The target was VasD from Achromobacter, a protein of the bacterial type VI secretion system. Its site combined a hydrophobic helical patch, the exposed face of several strands, and loops bearing arginines.

Target sequence: MNTTEIFRCLAGRARPWGVLASVLLAMSLSACASQGDAPEKTVSLDILIEADARVNADAQGRPAPIQVRVFELKSRSVFEEADFFSLQGKPRQVLGGDLAESDDLVLRPGDAKRIQRRADPETVAIGVVAGYRDLGRSVWRATFTMPPRQAQSWYSSSSQTVRVRIKAGADTVAVTQAD

Starting minibinder, 69 residues: MKVKKYKENLEKLSKEIYEKAYEAADKLAEELGKDVGPYFGADEGIVPAVFEDDEPKYVLDENFEVVEI

In silico complex, binder last:
């Protein structure tokens, strides 16, 4: 009775079948995962923010710089109902869990700035607050709803690009999808 | 009662600060010959601002006077 030959036979046979069984089990698990829900594409945000040359004029008609806040929102409702001073002064506290990301910019009259980043996976809208001096005579809030996210194949690395244009006009801020 | 009145005073104070910040920025813009506008930091009132190297330079004190930081 040779212990060395017994080990060699068992190791040889067990090793090939053990590897095949592991590969088949792994392929089955991968196949089940592949047959599950496909993840959504990542979204690349390309946001152009422009201030009109006549933005935020004083009583003498002199344009002034304007503070613009841009929010990635997981829900629109709190943002759309909140008052200006809450959003401008305590946005993180007011928006709470609805806030995915934020940007804070100052634009001079005729200035333009660009934000490029990956959107948070949970972002459903872009909220914009512009700090106009005359709040009673301005449209200082705008909201843009993100387009539906496209499905992602597991073998593709392509992303979905969303181009957004924010325009701080003389007394009105607007948000549109750009070409 | 006291809590409600305190919240109302904060909102009024925020509006007054906002208006004073624009007044201060307008005066400072004239003095410097630069575009100057108010800036509010998140959860703090930092106004008005002249950005040199992307940093605010001025705030309002408790008497609504512009102070360099």
């Amino acid at each position: 009775m040779n212990t060395t030959e017994i080990f060699r036979c068992l190791a040889g046979r067990a090793r090939p079948w053990g590897v095949l069984a592991s590969v088949l089990l792994a392929m089955s698990l991968s196949a089940c995962a592949s047959q599950g829900d496909a993840p959504e594409k990542t979204v690349s945000l390309d946001i152009l923010i422009e201030a009109d040359a006549r933005v935020n004029a004083d009583a003498q008609g002199r344009p002034a710089p304007i503070q613009v806040r841009v929010f990635e929102l997981k829900s629109r409702s709190v943002f759309e109902e909140a008052d200006f001073f809450s959003l401008q002064g305590k946005p993180r506290q007011v928006l709470g869990g609805d806030l995915a990301e934020s940007d804070d910019l100052v634009l001079r009259p005729g200035d333009a700035k660009r934000i490029q980043r990956r959107a948070d996976p949970e972002t459903v809208a872009i909220g914009v607050v512009a700090g106009y001096r005359d709040l009673g005579r301005s449209v200082w809030r705008a909201t843009f709803t993100m387009p539906p996210r496209q499905a992602q194949s597991w073998y593709s690395s392509s992303s979905q690009t969303v181009r957004v244009r924010i325009k701080a006009g003389a007394d009105t801020v607007a948000v549109t999808q750009a070409d | 009662m006291k809590v409600k009145k305190y919240k109302e005073n904060l909102e009024k104070l925020s509006k007054e600060i906002y208006e004073k910040a624009y007044e201060a920025a307008d005066k400072l813009a004239e003095e410097l010959g630069k575009d100057v506008g108010p800036y509010f930091g998140a959860d703090e009132g930092i106004v008005p601002a002249v950005f040199e190297d992307d940093e605010p330079k001025y705030v309002l004190d408790e008497n609504f006077e512009v102070v360099e930081i």

At the start, the binder's second helix laid Tyr18 against target Phe84, Phe85 and Leu135, while its Tyr22 and Asp26 met target Arg133. Binder Tyr39 and Phe51 covered the strand face around target Val106. All structures and outcomes here were computed, and none was measured in an experiment. Each mutant was compared with the template, the best design up to that point.

## Mutant 1: S14V

S14V was computed to be unfavorable. Both serine and valine at this loop position touched target Phe85, but the binder shifted. Its Tyr18 and Tyr22 lost hydrogen bonds to the backbone of target Gly131, and Tyr22 also let go of target Asn56. The branched valine may have nudged the neighboring helix out of place.

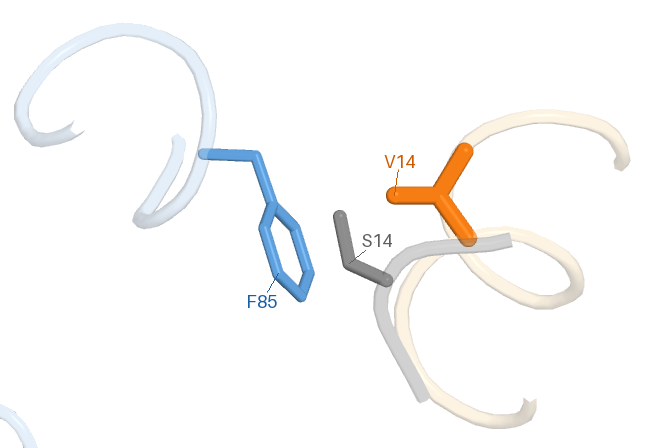
S14V beside target Phe85, with the old binder overlaid on the new pose, the old side chain gray, the new orange and the target blue. In every panel, a dashed line is a polar contact in that particular model; only those that persist from model to model count as bonds in the text.

## Mutant 2: Y18N+Y22Q+D26E

Y18N+Y22Q+D26E, all in the second helix, was predicted to be severely damaging. No reliable bound arrangement emerged. The tyrosines had supplied broad packing surfaces and hydrogen bonds, and Asp26 a salt bridge to target Arg133. Losing the rings was a plausible cause, though the changes were not separated.

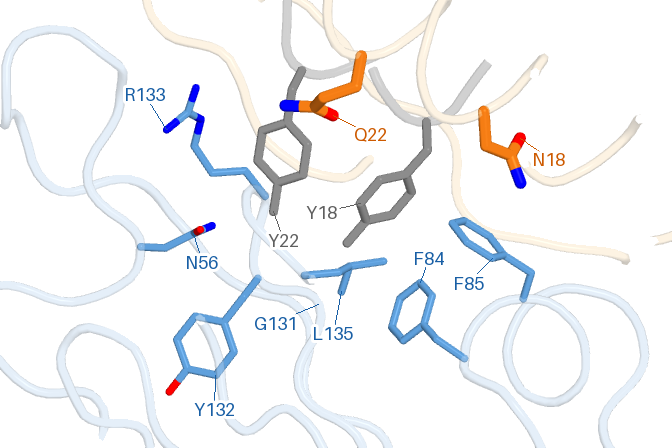
Y18N+Y22Q with target Asn56, Phe84, Phe85, Arg133 and Leu135.

## Mutant 3: D26K+D43K+F51Y

The predicted effect of D26K+D43K+F51Y was strongly negative, and the binder could not be placed with confidence. Its Asp26 and Asp43 had paired with target Arg133 and Arg92, so lysines probably turned attraction into repulsion. The part played by F51Y was unclear.

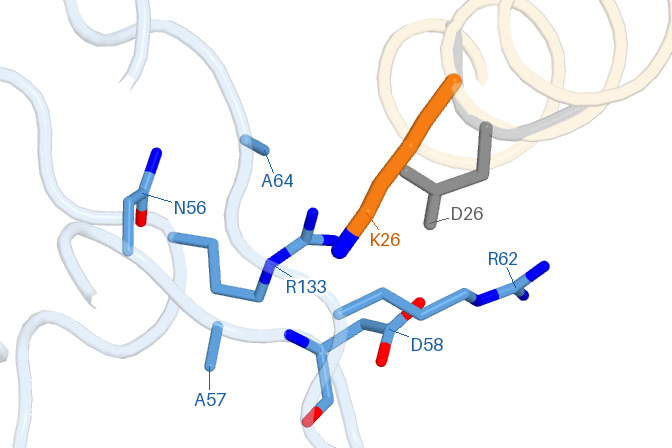
D26K overlaid on the template's pose, near target Asp58, Arg62 and Arg133.

## Mutant 4: Y39L

Y39L, in the first strand, was computed to be unfavorable. The tyrosine had lain across target Gln67, Asp104 and Val106, hydrogen bonding to Asp104. The shorter leucine found no lasting contact in this setting, and the backbone of binder Phe40 lost its bond to target Arg69.

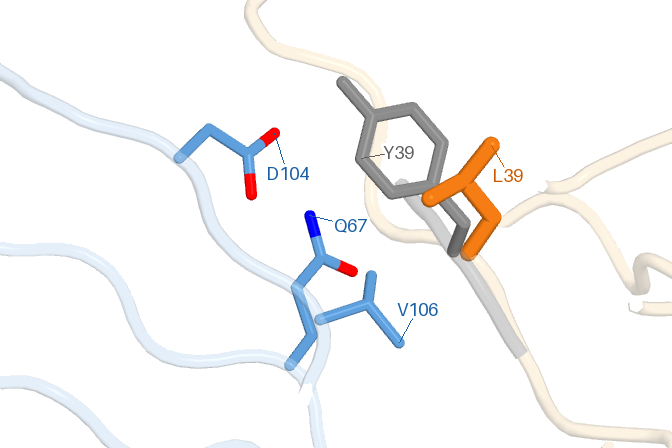
Y39L with target Gln67, Asp104 and Val106.

## Mutant 5: K15S+Y22L

For K15S+Y22L, the predicted effect was negative. These helix positions still touched target Phe85 and Arg133, respectively. Leucine, however, had no hydroxyl to maintain the tyrosine's hydrogen bonds to target Asn56 and Gly131, which likely contributed.

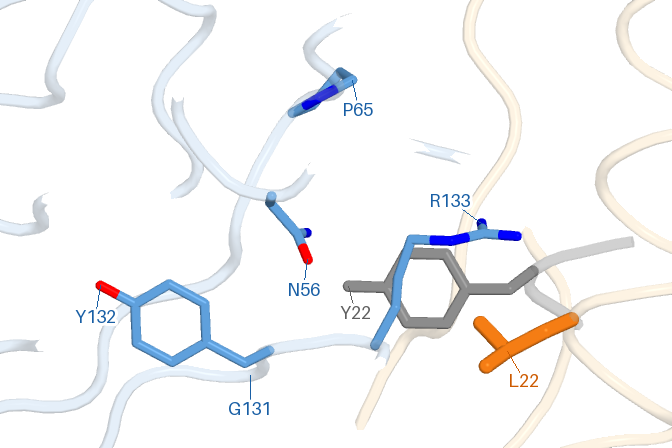
Y22L with target Asn56, Gly131 and Arg133.

## Mutant 6: E52D

E52D was predicted to be advantageous. The loop glutamate had lacked a stable partner, whereas the shorter aspartate formed a salt bridge with target Arg108. Binder Asp35 also paired with that arginine, and binder Phe51 reached target Pro65. Holding the same charge closer to the backbone apparently suited this corner of the site. This mutant became the template.

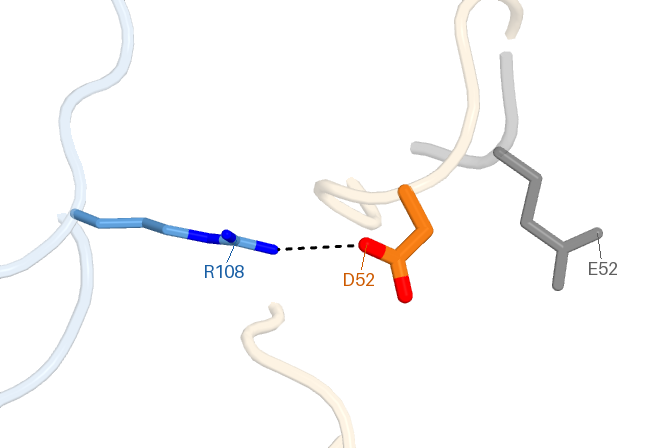
E52D beside target Arg108, with the old binder overlaid on the new pose.

## Mutant 7: P38V+Y39L+P48L

P38V+Y39L+P48L was computed to be favorable, and all three strand changes were carried forward. Binder position 38 still only grazed target Gln67, position 48 still had no regular contact, and Leu39 touched target Gln67 and Val106 while giving up Asp104.

These contacts did not explain the gain. Because Y39L alone had been unfavorable in an earlier template, replacing the prolines may have helped the strands form and seat the leucine. Proline lacks the backbone hydrogen that strands use for pairing.

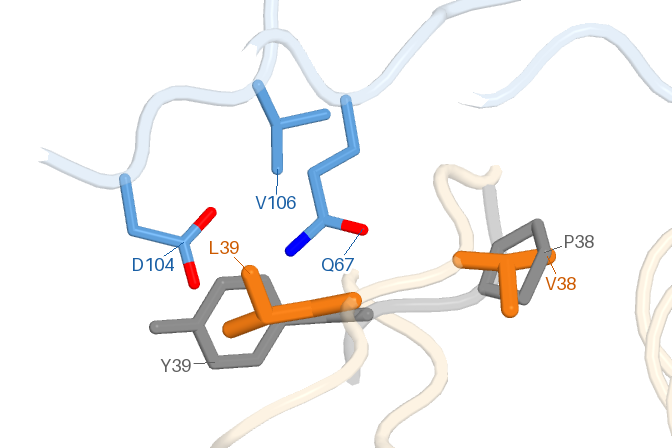
P38V+Y39L with target Gln67, Asp104 and Val106.

## Mutant 8: P56I

P56I was predicted to be tolerated, with essentially no difference. Neither residue at this third-strand position made a persistent contact with VasD, and the template stayed as it was.

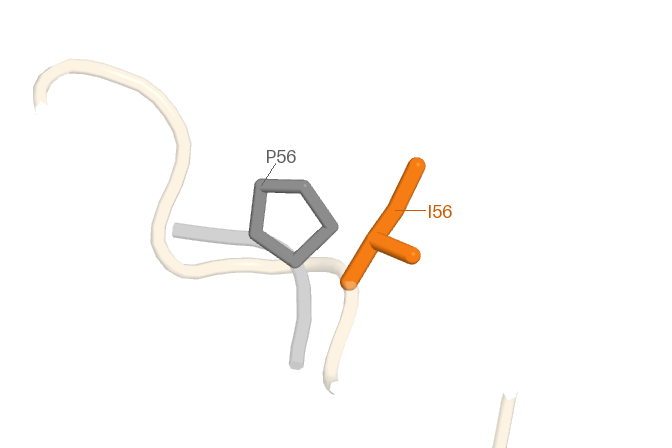
P56I, with no target residue near enough to draw.

## Mutant 9: D26Y+F51D

D26Y+F51D was computed to be highly unfavorable, yielding no trustworthy model of the complex. The pair removed the acid facing target Arg133 and put a charge where a ring had rested on target Pro65, Val106 and Arg108. Either loss could have mattered.

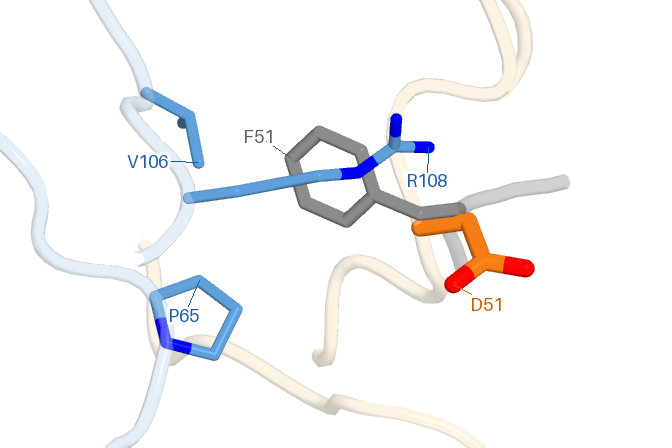
F51D with target Pro65, Val106 and Arg108.

## Mutant 10: F40R+F51Y

The predicted effect of F40R+F51Y was sharply negative. In the binder's loop, Arg40 kept the backbone hydrogen bond to target Gln67 but brought a positive charge close to target Arg69. Binder Tyr51 gained a hydrogen bond to target Asp111 while leaving Pro65, and binder Asp35 lost its salt bridge to target Arg108. Repulsion and altered packing may both have contributed.

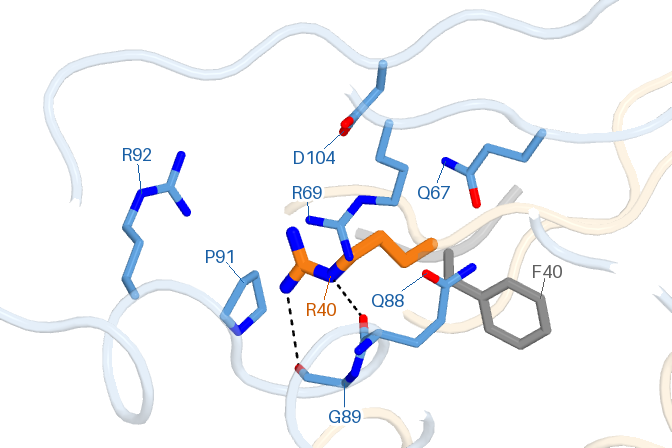
F40R with target Gln67, Arg69, Gln88 and Pro91.

## Mutant 11: P56I+Y58A

P56I+Y58A was predicted to be advantageous and became the template. Neither third-strand position engaged the target consistently before or after, and binder Asp52 even lost its salt bridge to target Arg108, so the contacts offered no explanation. Since P56I alone had been neutral, the benefit presumably came from Y58A or from the combination.

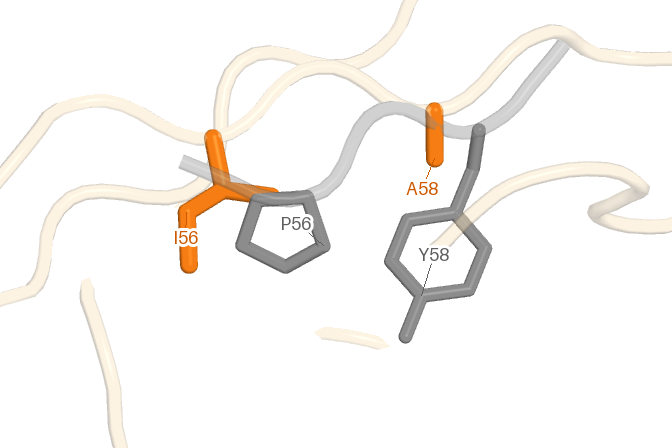
P56I+Y58A, with no target residue near enough to draw.

## Mutant 12: Y22Q+E55S

Y22Q+E55S was computed to be unfavorable. Binder Gln22 still leaned on target Arg133 but did not reproduce the hydrogen bonds to Asn56 and Gly131, perhaps for lack of reach. Position 55, in the binder's third strand, had no stable target contact either way. The return of the salt bridge from binder Asp52 to target Arg108 did not compensate.

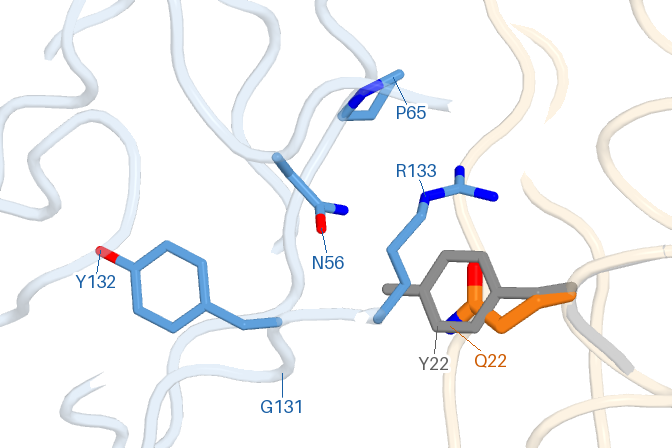
Y22Q with target Asn56, Gly131 and Arg133.

## Mutant 13: F51D

On its own, F51D was predicted to be damaging. The second-strand phenylalanine had covered target Pro65, Val106 and Arg108, whereas aspartate merely brushed the arginine. Even beside a positive charge, this position seemed to need nonpolar bulk more than an acid.

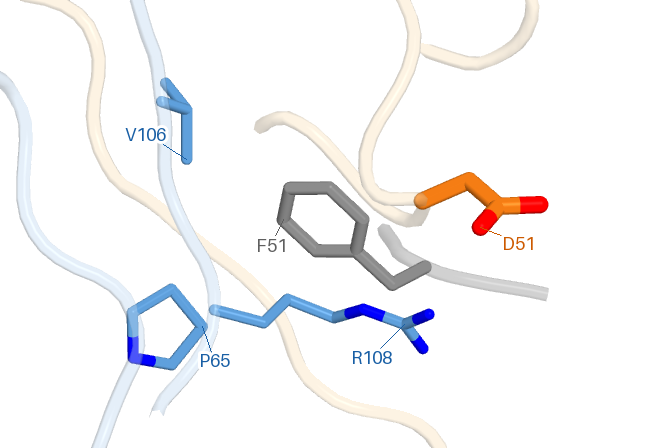
F51D beside target Pro65, Val106 and Arg108.

## Mutant 14: Y22A+F51Y

Y22A+F51Y had a strongly negative predicted effect. Binder Ala22 lost the tyrosine's hydrogen bonds, and Tyr51 slipped off target Val106. The whole binder moved, drawing its Leu10 and Leu13 away from the target's helical patch. Disturbing two separate anchors together may explain the size of the drop.

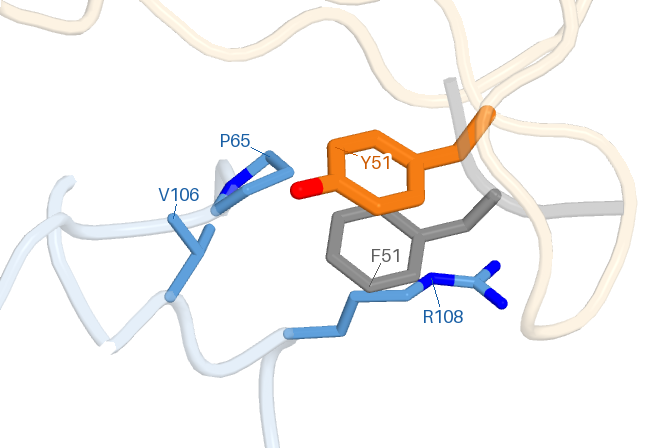
F51Y with target Pro65, Val106 and Arg108.

## Mutant 15: L39F+G41Q

L39F+G41Q was computed to be unfavorable. Binder Phe39 kept the leucine's contacts and added target Asp104 and Leu105, while binder Gln41, like the glycine, only skimmed the surface near target Arg69. The contacts gave no clear reason, though glycine's backbone freedom may have been useful here.

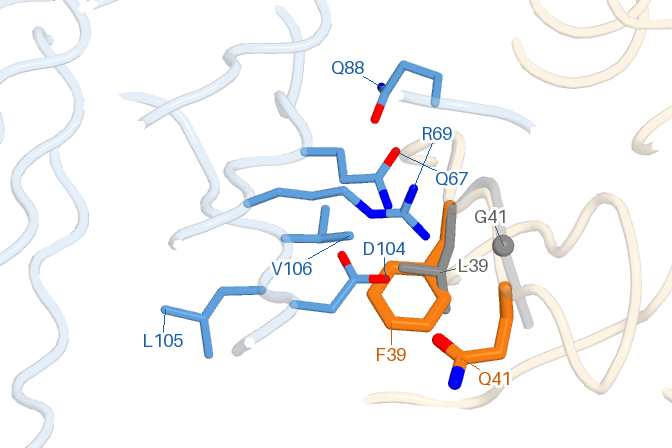
L39F+G41Q with target Gln67, Arg69, Asp104, Leu105 and Val106.

## The final design

The best design was mutant 11, carrying P38V+Y39L+P48L+E52D+P56I+Y58A. It was computed to be far more favorable than the start, with a confidently modelled interface.

Final sequence: MKVKKYKENLEKLSKEIYEKAYEAADKLAEELGKDVGVLFGADEGIVLAVFDDDEIKAVLDENFEVVEI

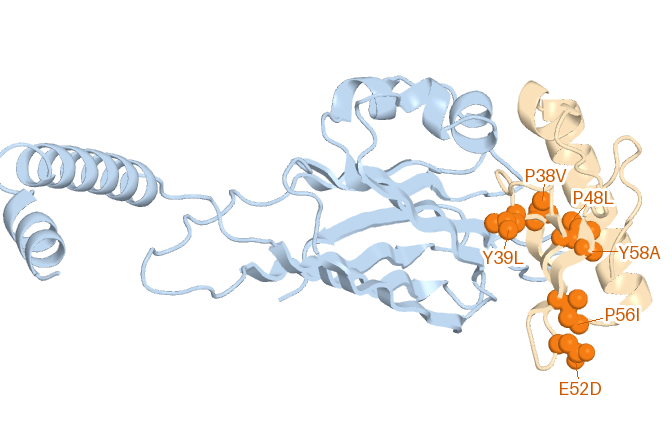
The final complex, with VasD pale blue, the binder pale orange and side chains that differ from the start as orange spheres.

## What VasD wants from a binder

The predictions favored aromatic anchors spread across the site. Binder Tyr18 covered target Phe84, Phe85 and Leu135, Tyr22 hydrogen bonded to target Asn56 and Gly131, and Phe51 lay over target Pro65, Val106 and Arg108. Every mutant that replaced one of them fared worse, although only Phe51 was changed alone.

Around these, the preferred design offered acids to the target's arginines, with binder Asp26 facing Arg133, and binder Asp35 and Asp52 near Arg108. Binder Leu13 added hydrophobic contact at the helical patch, and the backbone of Phe40 bonded to target Gln67. Leucine served at binder position 39 when accompanied by the proline replacements, and strand positions outside the interface also mattered.

The predictions argued against valine at binder position 14 and aspartate at 51. With less certainty, because the changes came in groups, they also disfavored positive charges at 26, 40 and 43, smaller side chains at 18 and 22, tyrosine at 51, and phenylalanine at 39 paired with glutamine at 41.